Antibody variants against a Bacillales DUF2642 domain-containing protein

An arginine on a strand of the target, a DUF2642 domain-containing protein from Bacillales, is met by two backbone hydrogen bonds and an aromatic ring from the starting antibody Fv. All structures and outcomes here are computed rather than measured, with a model scoring each predicted interface.

Target sequence: MISDEQLNEYRISGEKIRVVRDGLESNDIKGIVLAWDETQVMIRRPNRRVVKLDRNYIFQPFTEPRADVLS

Starting antibody: VH: QVQLVQSGAEVKKPGSSVKVSCKASGGTFLASVFSWVRQAPGQGLEYLGYIDPDDGDARYNQKFKGRVTITADKSTSTAYMELSSLRSEDTAVYYCARQLYGTYRGDPFLYWGQGTMVTVSS VL: DVVMTQSPLSLPVTLGQPASISCRSSQSVLKFDIVNFLYWFQQRPGQSPRRLIYKASNRASGVPDRFSGSGSGTDFTLKISRVEAEDVGVYYCMQEFQLPDTFGQGTKLEIK

Co-folded model of the target and the binder:
């Protein structure tokens, strides 16, 4: 599970994050970190909408190679 | 070095269309969102819309009611704004602006092009 | 649309003195009591705008520390602690809380 420290770095930087949910790249969510709690992370998309995502997903910089997801 | 270079000034007649280009260099094109903003002579700034070239998602200010189309060409790293059914009140400087996502420095950079003057007159 | 209202619209200032520009939004631009989607831009004569402040209070890279932003919700302020000749221009606030993004009318800062 991604740490508070890493999430705070993403929040401060405003860098584009890829959220890997499963083995299908088309299911990724992309945006910037807005806020989080113990179980969820809020991602703001370019269309100004906010999605709440399971904190156990993989949150990584958009520009890094997409992580493999184990089932 | 991030730069945005826009196409040159245009003089158009009412009812015609204009398409302004915005060539991006530096940074990662697909990690960017491109917005368009205009400024009529002596006036303030007005938002037109954006495009995310990664997935092609584009959204427009409804004030323009389908007269604006914003596109991106990944192969040339160029964003475009097309405004149709031109009126004299569309006379303005049109700016592209780039939100650079994905930089490791963490600071969200926003870069502006030099502007393109579009004059609509009969 | 969120209406952004700036005050004053014209701001003559003596070199070396402080300046303060107010921006008020017609609705809160604070998301979930956490993030203000409020930005300040500077447009020098004959130039494109440049971002000074993002998310109400964060100075953009390369912006001198004499510029600061404050406020939350609907009321925001841009301050220049000591105005320099290079600060002449028009200053805009902008909200990114909801589409379409909207700007204030602009405040023209001049040296008197």
């Amino acid at each position: 599970m991604i740490s508070d420290e890493q999430l705070n770095e993403y929040r401060i930087s405003g860098e584009k994050i890829r959220v890997v949910r499963d083995g299908l790249e088309s299911n990724d969510i992309k945006g910037i970190v807005l806020a989080w709690d113990e179980t969820q992370v809020m991602i703001r998309r370019p269309n100004r909408r906010v999605v709440k995502l399971d904190r156990n997903y993989i949150f990584q910089p958009f520009t890094e190679p997409r992580a493999d997801v184990l089932s | 070095q991030v730069q945005l270079v826009q196409s040159g000034a245009e003089v158009k007649k009412p009812g015609s269309s204009v398409k302004v280009s915005c060539k991006a260099s530096g940074g990662t094109f697909l990690a960017s969102v491109f917005s368009w903003v205009r400024q009529a002579p002596g006036q303030g700034l007005e938002y037109l819309g954006y495009i995310d070239p990664d997935d092609g998602d584009a959204r427009y200010n409804q004030k323009f009611k389908g007269r604006v189309t914003i596109t991106a060409d990944k192969s040339t790293s160029t964003a475009y704004m097309e405004l149709s059914s031109l009126r004299s009140e569309d006379t303005a400087v049109y700016y592209c602006a780039r939100q650079l996502y994905g930089t490791y420095r963490g600071d969200p950079f926003l870069y502006w092009g030099q502007g393109t003057m579009v004059t609509v007159s009969s | 649309d969120v209406v952004m209202t700036q005050s004053p619209l014209s701001l003559p200032v003596t070199l070396g003195q402080p300046a303060s520009i107010s921006c008020r939004s017609s609705q809160s631009v604070l998301k979930f009591d956490i993030v203000n989607f409020l930005y300040w831009f500077q447009q020098r004569p004959g130039q494109s705008p440049r971002r000074l402040i993002y998310k109400a209070s964060n100075r953009a890279s390369g912006v001198p520390d004499r510029f600061s932003g404050s406020g939350s919700g609907t009321d925001f302020t841009l301050k220049i602690s000591r105005v320099e000749a290079e600060d002449v221009g028009v200053y805009y606030c902008m909200q990114e809380f909801q589409l379409p993004d909207t700007f204030g009318q602009g405040t023209k800062l001049e040296i008197k």

Numbering is sequential along each chain. The light chain covers that arginine, target R44, along with R48 and a hydrophobic patch of L34, M42 and V50. The heavy chain meets target K16, K30, I32, P46, N47 and F62. Each variant is built on and compared with the template, the best design so far, and its changes are kept only where stated.

Variant 1, light-chain F97→R, is inferior by the score. The phenylalanine's backbone hydrogen-bonds to target R44, while the new arginine cannot be placed reliably. Repulsion between like charges is a possible cause.

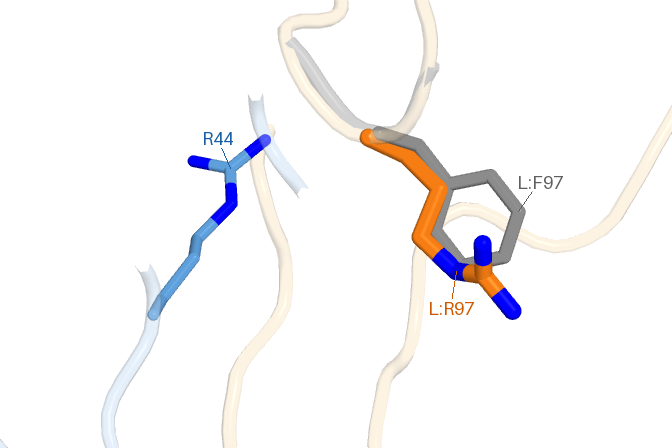
Light-chain F97→R beside target R44, with the old side chain in gray, the new one in orange and the target's residues in blue. These views use one predicted model apiece and draw its polar contacts as dashes; the text counts only contacts that most of the models share.

Variant 2 combines heavy-chain D52→Y with light-chain F37→I and L99→V, and is far inferior. In the template, D52 forms a salt bridge with target K16, F37 rests on L34 and R44, and L99 lies against N47 and R48. The new geometry is uncertain, but lost charge and smaller side chains could both contribute.

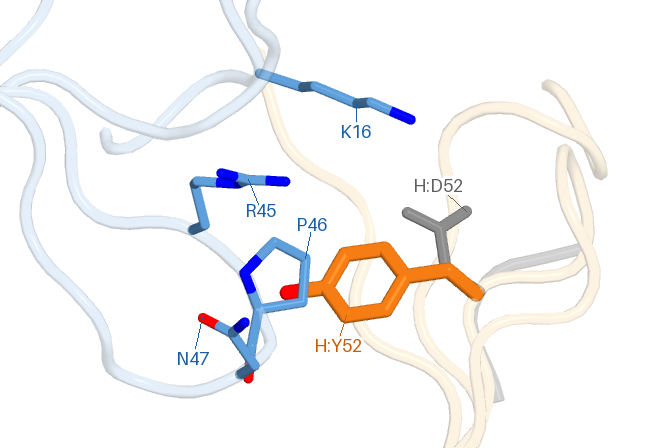
Heavy-chain D52→Y, laid onto the earlier pose, with target K16, R45, P46 and N47.

Variant 3, heavy-chain P108→L, scores about level with the template. The proline only grazes target S13 and the leucine makes no lasting contact, so little seems to depend on this side chain.

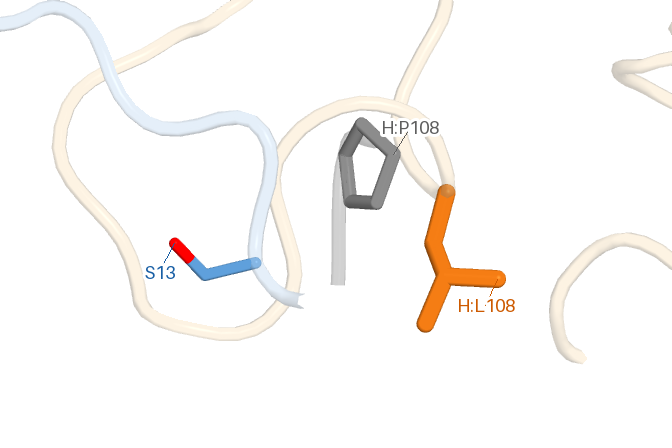
Heavy-chain P108→L near target S13.

With heavy-chain G102→H, variant 4 is inferior by the score. The glycine brushes target E15, and the histidine's placement is unresolved. The loop may need glycine's small size or backbone freedom.

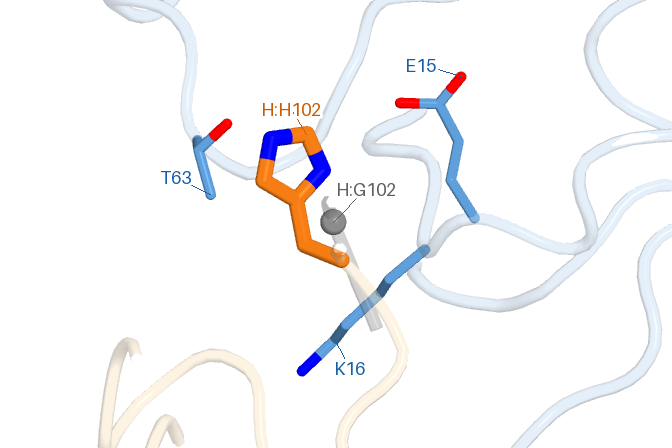
Heavy-chain G102→H with target E15, K16 and T63.

Variant 5 carries heavy-chain A31→F and D54→E plus light-chain E96→D, and is inferior. Originally, A31 and D54 touch target F62, D54 pairs with K16 and K30, and E96 engages R44 and R48. No dependable pose emerges to show which change is responsible.

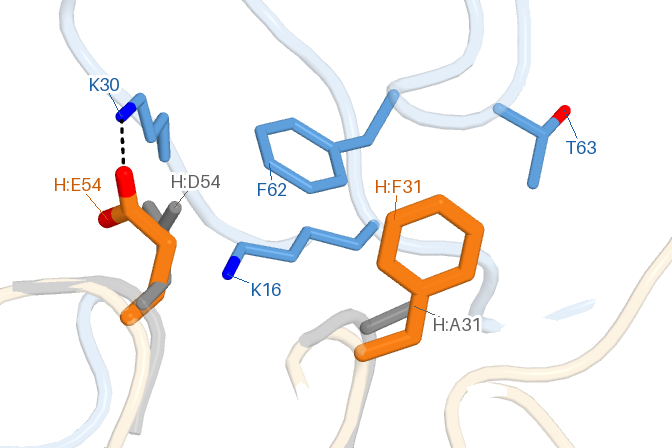
Heavy-chain D54→E and A31→F with target K16, K30, F62 and T63.

Heavy-chain T103→V and light-chain L99→Y make variant 6 far inferior. The threonine hardly reaches target E15, whereas the leucine sits against N47 and R48. A tyrosine might crowd that spot, though neither replacement is located with confidence.

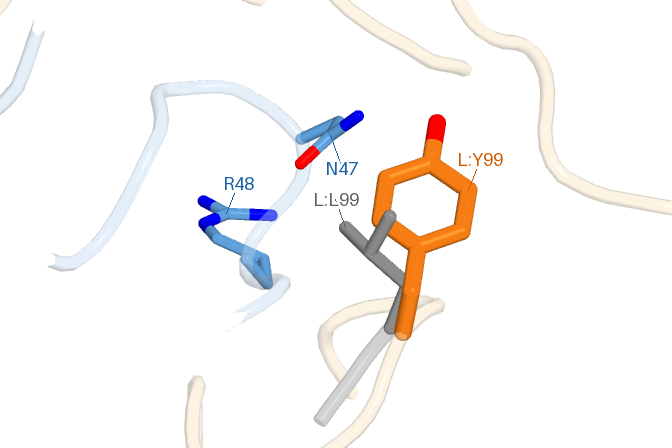
Light-chain L99→Y with target N47 and R48.

Variant 7, heavy-chain G106→T with light-chain F97→Q, is roughly equivalent by the score. The threonine loses glycine's faint contact with target I12 and S13, and heavy-chain D54 trades its K16 salt bridge for packing against K30. The glutamine keeps the backbone bond to target R44, suggesting that position 97 needs no ring.

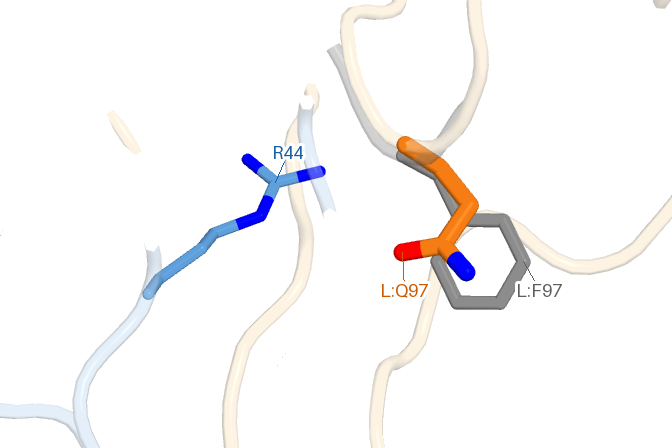
Light-chain F97→Q beside target R44.

Variant 8 pairs heavy-chain T28→N with light-chain K31→Y and is superior, becoming the template. The asparagine sits more closely against target T63. The lysine touched only target V50, while the tyrosine covers L34 as well, although light-chain F32 leaves V50. A ring plausibly suits this hydrophobic patch better than a charge, but either change may account for the gain.

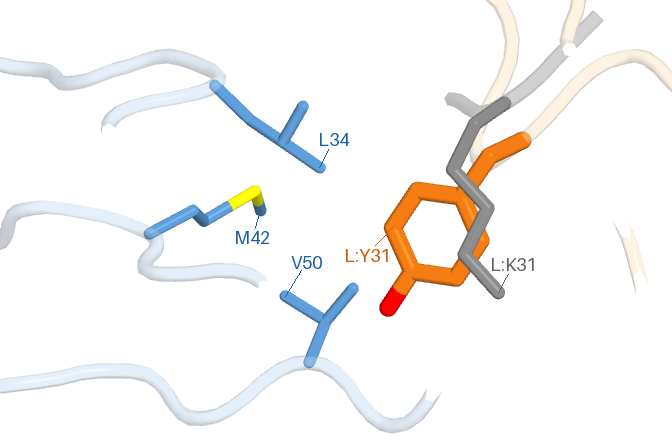
Light-chain K31→Y with target L34, M42 and V50.

In variant 9, heavy-chain L30→Q and light-chain E96→S leave the score about unchanged. The glutamine only skims target K16 and F62, where leucine made a backbone bond and a packing contact, and heavy-chain N28 leaves T63. The serine gives up a salt bridge to target R44 but keeps the backbone bond and hydrogen-bonds to R48, perhaps compensating.

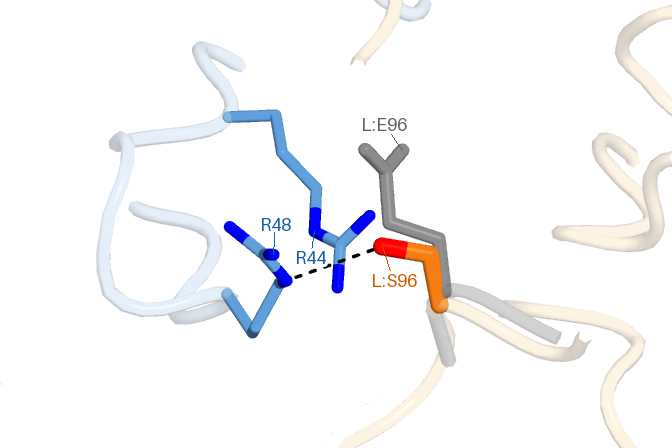
Light-chain E96→S with target R44 and R48.

Variant 10, heavy-chain Y104→P with light-chain E96→D, is superior by the score, and both changes are kept. The tyrosine scarcely met target S13, whereas the proline rests on E15, and heavy-chain G102 gains a backbone-to-backbone bond with G14. The aspartate retains glutamate's contacts and adds a backbone bond to target R48. Proline may steady the heavy-chain loop, though its effect is not isolated.

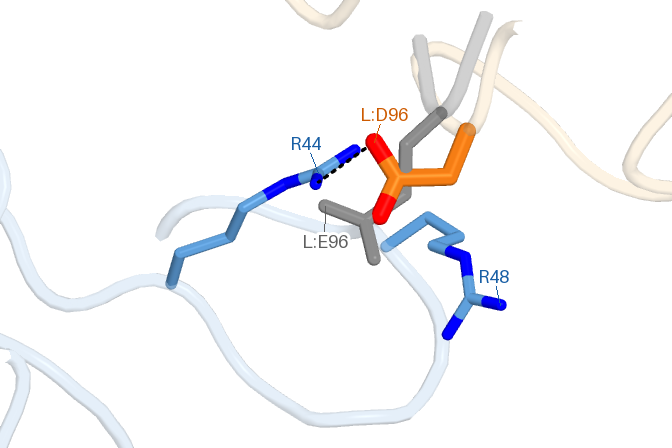
Light-chain E96→D with target R44 and R48.

Heavy-chain R105→D alone makes variant 11 far superior, and it becomes the template. The arginine had no stable contact and the aspartate merely brushes target S13, so direct contacts do not explain the result. Reversing the charge probably suits a site rich in lysine and arginine. Elsewhere, heavy-chain Y47 gains a hydrogen bond to target R48, light-chain F32 and I34 reach K52 and A35 respectively, and heavy-chain L30 loses its backbone bond to K16.

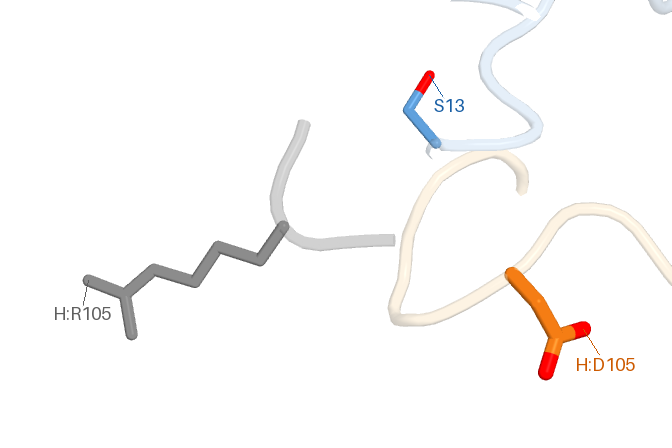
Heavy-chain R105→D near target S13, with the old binder laid onto the new pose.

Variant 12 joins heavy-chain D57→S and R59→Q to light-chain F32→E and is superior, so all three carry forward. The heavy-chain positions at most graze target N47, before or after. The glutamate turns packing against target K52 into a salt bridge, and light-chain Y31 extends to M42. The new charge pair is a likely contributor, although it is not tested alone.

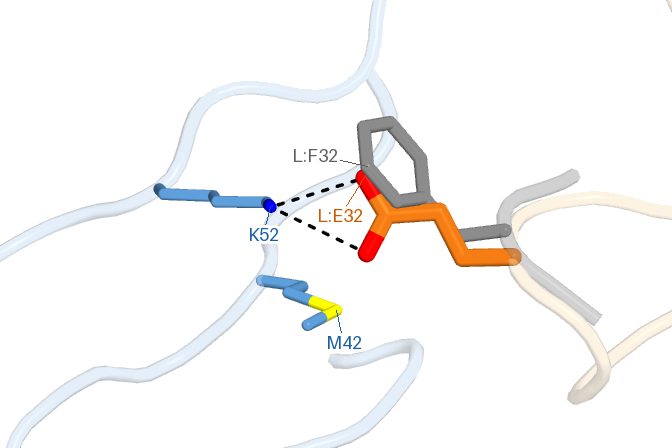
Light-chain F32→E with target M42 and K52.

Variant 13, light-chain E32→A and D96→E, is inferior by the score. Alanine drops the salt bridge to target K52, and light-chain Y31 and I34 both lose M42. The glutamate at 96 keeps its bonds to target R44 and adds a salt bridge to R48, apparently without offsetting those losses.

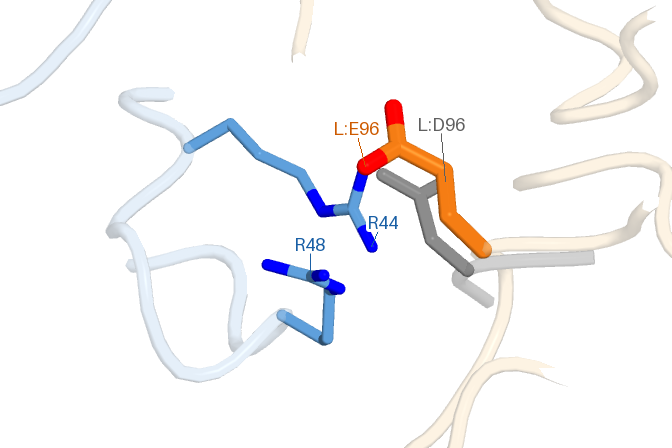
Light-chain D96→E with target R44 and R48.

With heavy-chain Y101→Q and light-chain Y31→Q, variant 14 is far inferior. Position 101 goes from covering target E15, K16 and I32 to K16 alone, and position 31 from L34, M42 and V50 to V50 alone. Neighbouring light-chain I34 and V35 also lose hydrophobic contacts. Despite some gains elsewhere, glutamine seems unable to replace a broad ring at one or both positions.

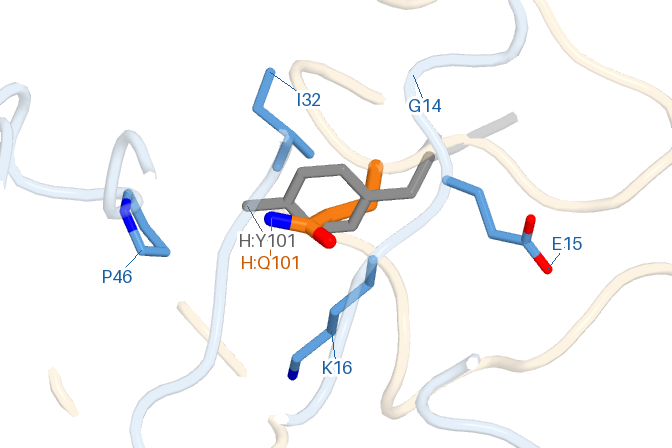
Heavy-chain Y101→Q with target G14, E15, K16, I32 and P46.

Variant 15 introduces heavy-chain Q59→R, P104→R and P108→A, and proves inferior. Position 59 still skims target N47, position 104 shifts its light touch from S13 to I12, and position 108 stays free. Heavy-chain T103 even gains a backbone bond to target S13. The contacts offer no clear explanation, but added positive charge or a looser loop could be responsible.

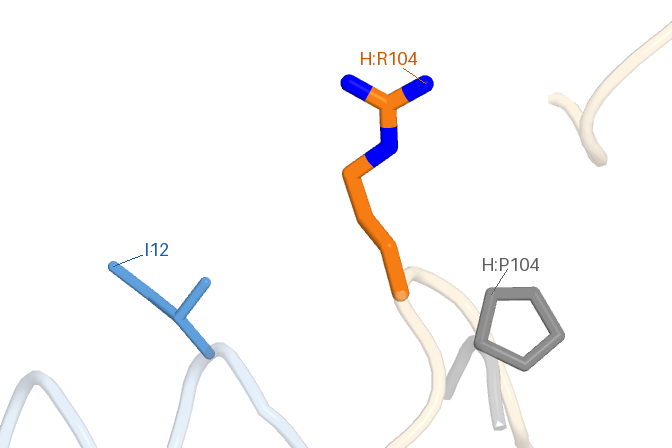
Heavy-chain P104→R near target I12.

Heavy-chain L30→S and D54→G leave variant 16 inferior by the score. Leucine's packing against target F62 and aspartate's salt bridges to K16 and K30 vanish, and heavy-chain A31 also loses F62. The smaller residues appear to offer nothing in return.

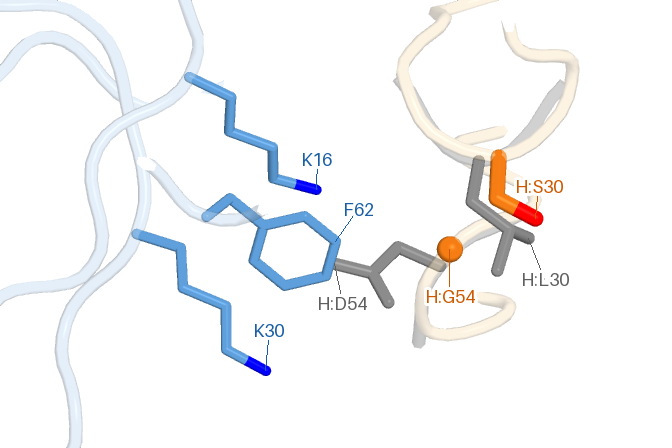
Heavy-chain D54→G and L30→S with target K16, K30 and F62.

Variant 17, with heavy-chain L30→W, Y50→D and D105→T, is far inferior. Tryptophan only grazes target K16 and F62, losing leucine's packing, and threonine removes a negative charge that lay near S13 and G14. Position 50 exchanges packing against target P46 and N47, and a hydrogen bond to the N47 backbone, for a salt bridge to R48. Among other shifts, heavy-chain Y47 loses its bond to R48. The new salt bridge seemingly cannot repay the combined losses.

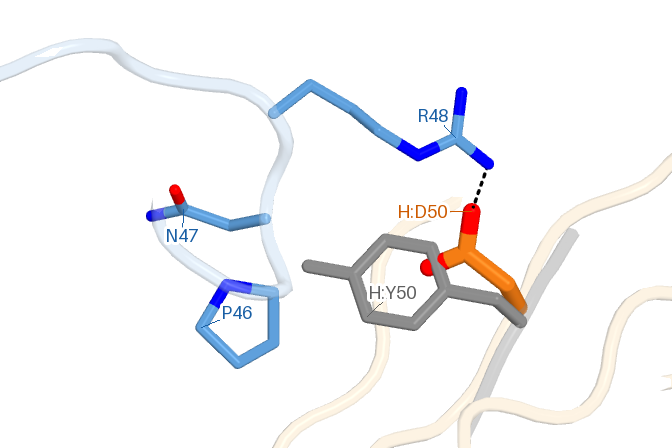
Heavy-chain Y50→D with target P46, N47 and R48.

Light-chain E32→W and V35→W give variant 18 an inferior score. W32 lies against target A35 and M42 but forfeits the K52 salt bridge, while W35 touches L34 as valine did. Light-chain Y31 loses target L34, light-chain I34 loses A35, and heavy-chain Y47 loses R48. The large rings may displace useful neighbours.

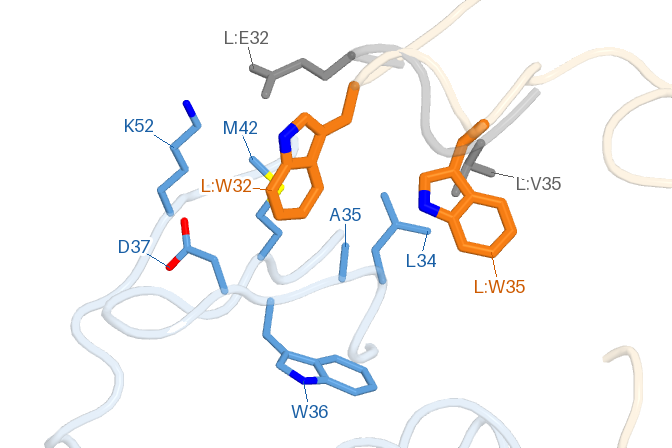
Light-chain E32→W and V35→W with target L34, A35, W36, D37, M42 and K52.

The best design overall is variant 12, which is far superior to the start by the score and has a confidently predicted interface. It carries heavy-chain T28→N, D57→S, R59→Q, Y104→P and R105→D, with light-chain K31→Y, F32→E and E96→D.

Final antibody: VH: QVQLVQSGAEVKKPGSSVKVSCKASGGNFLASVFSWVRQAPGQGLEYLGYIDPDDGSAQYNQKFKGRVTITADKSTSTAYMELSSLRSEDTAVYYCARQLYGTPDGDPFLYWGQGTMVTVSS VL: DVVMTQSPLSLPVTLGQPASISCRSSQSVLYEDIVNFLYWFQQRPGQSPRRLIYKASNRASGVPDRFSGSGSGTDFTLKISRVEAEDVGVYYCMQDFQLPDTFGQGTKLEIK

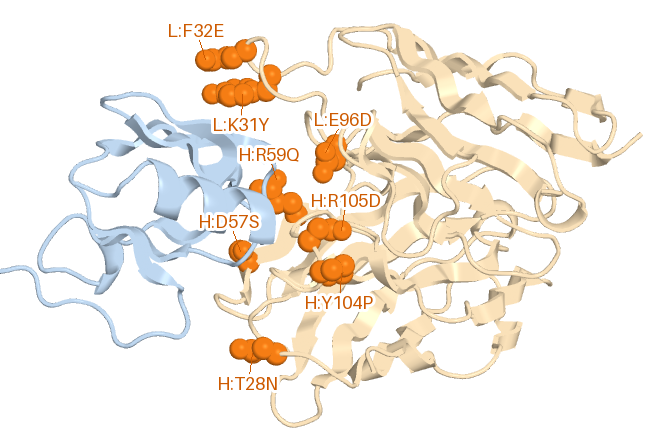
The final complex, with the target in pale blue, the binder in pale orange and side chains that differ from the start as orange spheres.

The predictions favor acidic side chains facing this target's basic residues: heavy-chain D52 at K16, heavy-chain D54 at K16 and K30, and light-chain E32, D96 and D101 at K52, R44 and R48 respectively. The clearest single-change gain comes from aspartate in place of arginine at heavy-chain 105, on the edge of the interface.

They also favor tyrosines at light-chain 31 over target L34, M42 and V50, at heavy-chain 101 over E15, K16 and I32, and at heavy-chain 50 over P46 and N47. Heavy-chain L30 and light-chain F37 and L99 add hydrophobic packing, though these preferences all rest on grouped changes. In the heavy-chain loop, glycine is preferred to histidine at 102, while position 108 tolerates leucine; light-chain 97, which bonds through its backbone, accepts glutamine. The predictions disfavor added arginines, small polar replacements for the packing tyrosines, and bulky rings in place of salt bridges.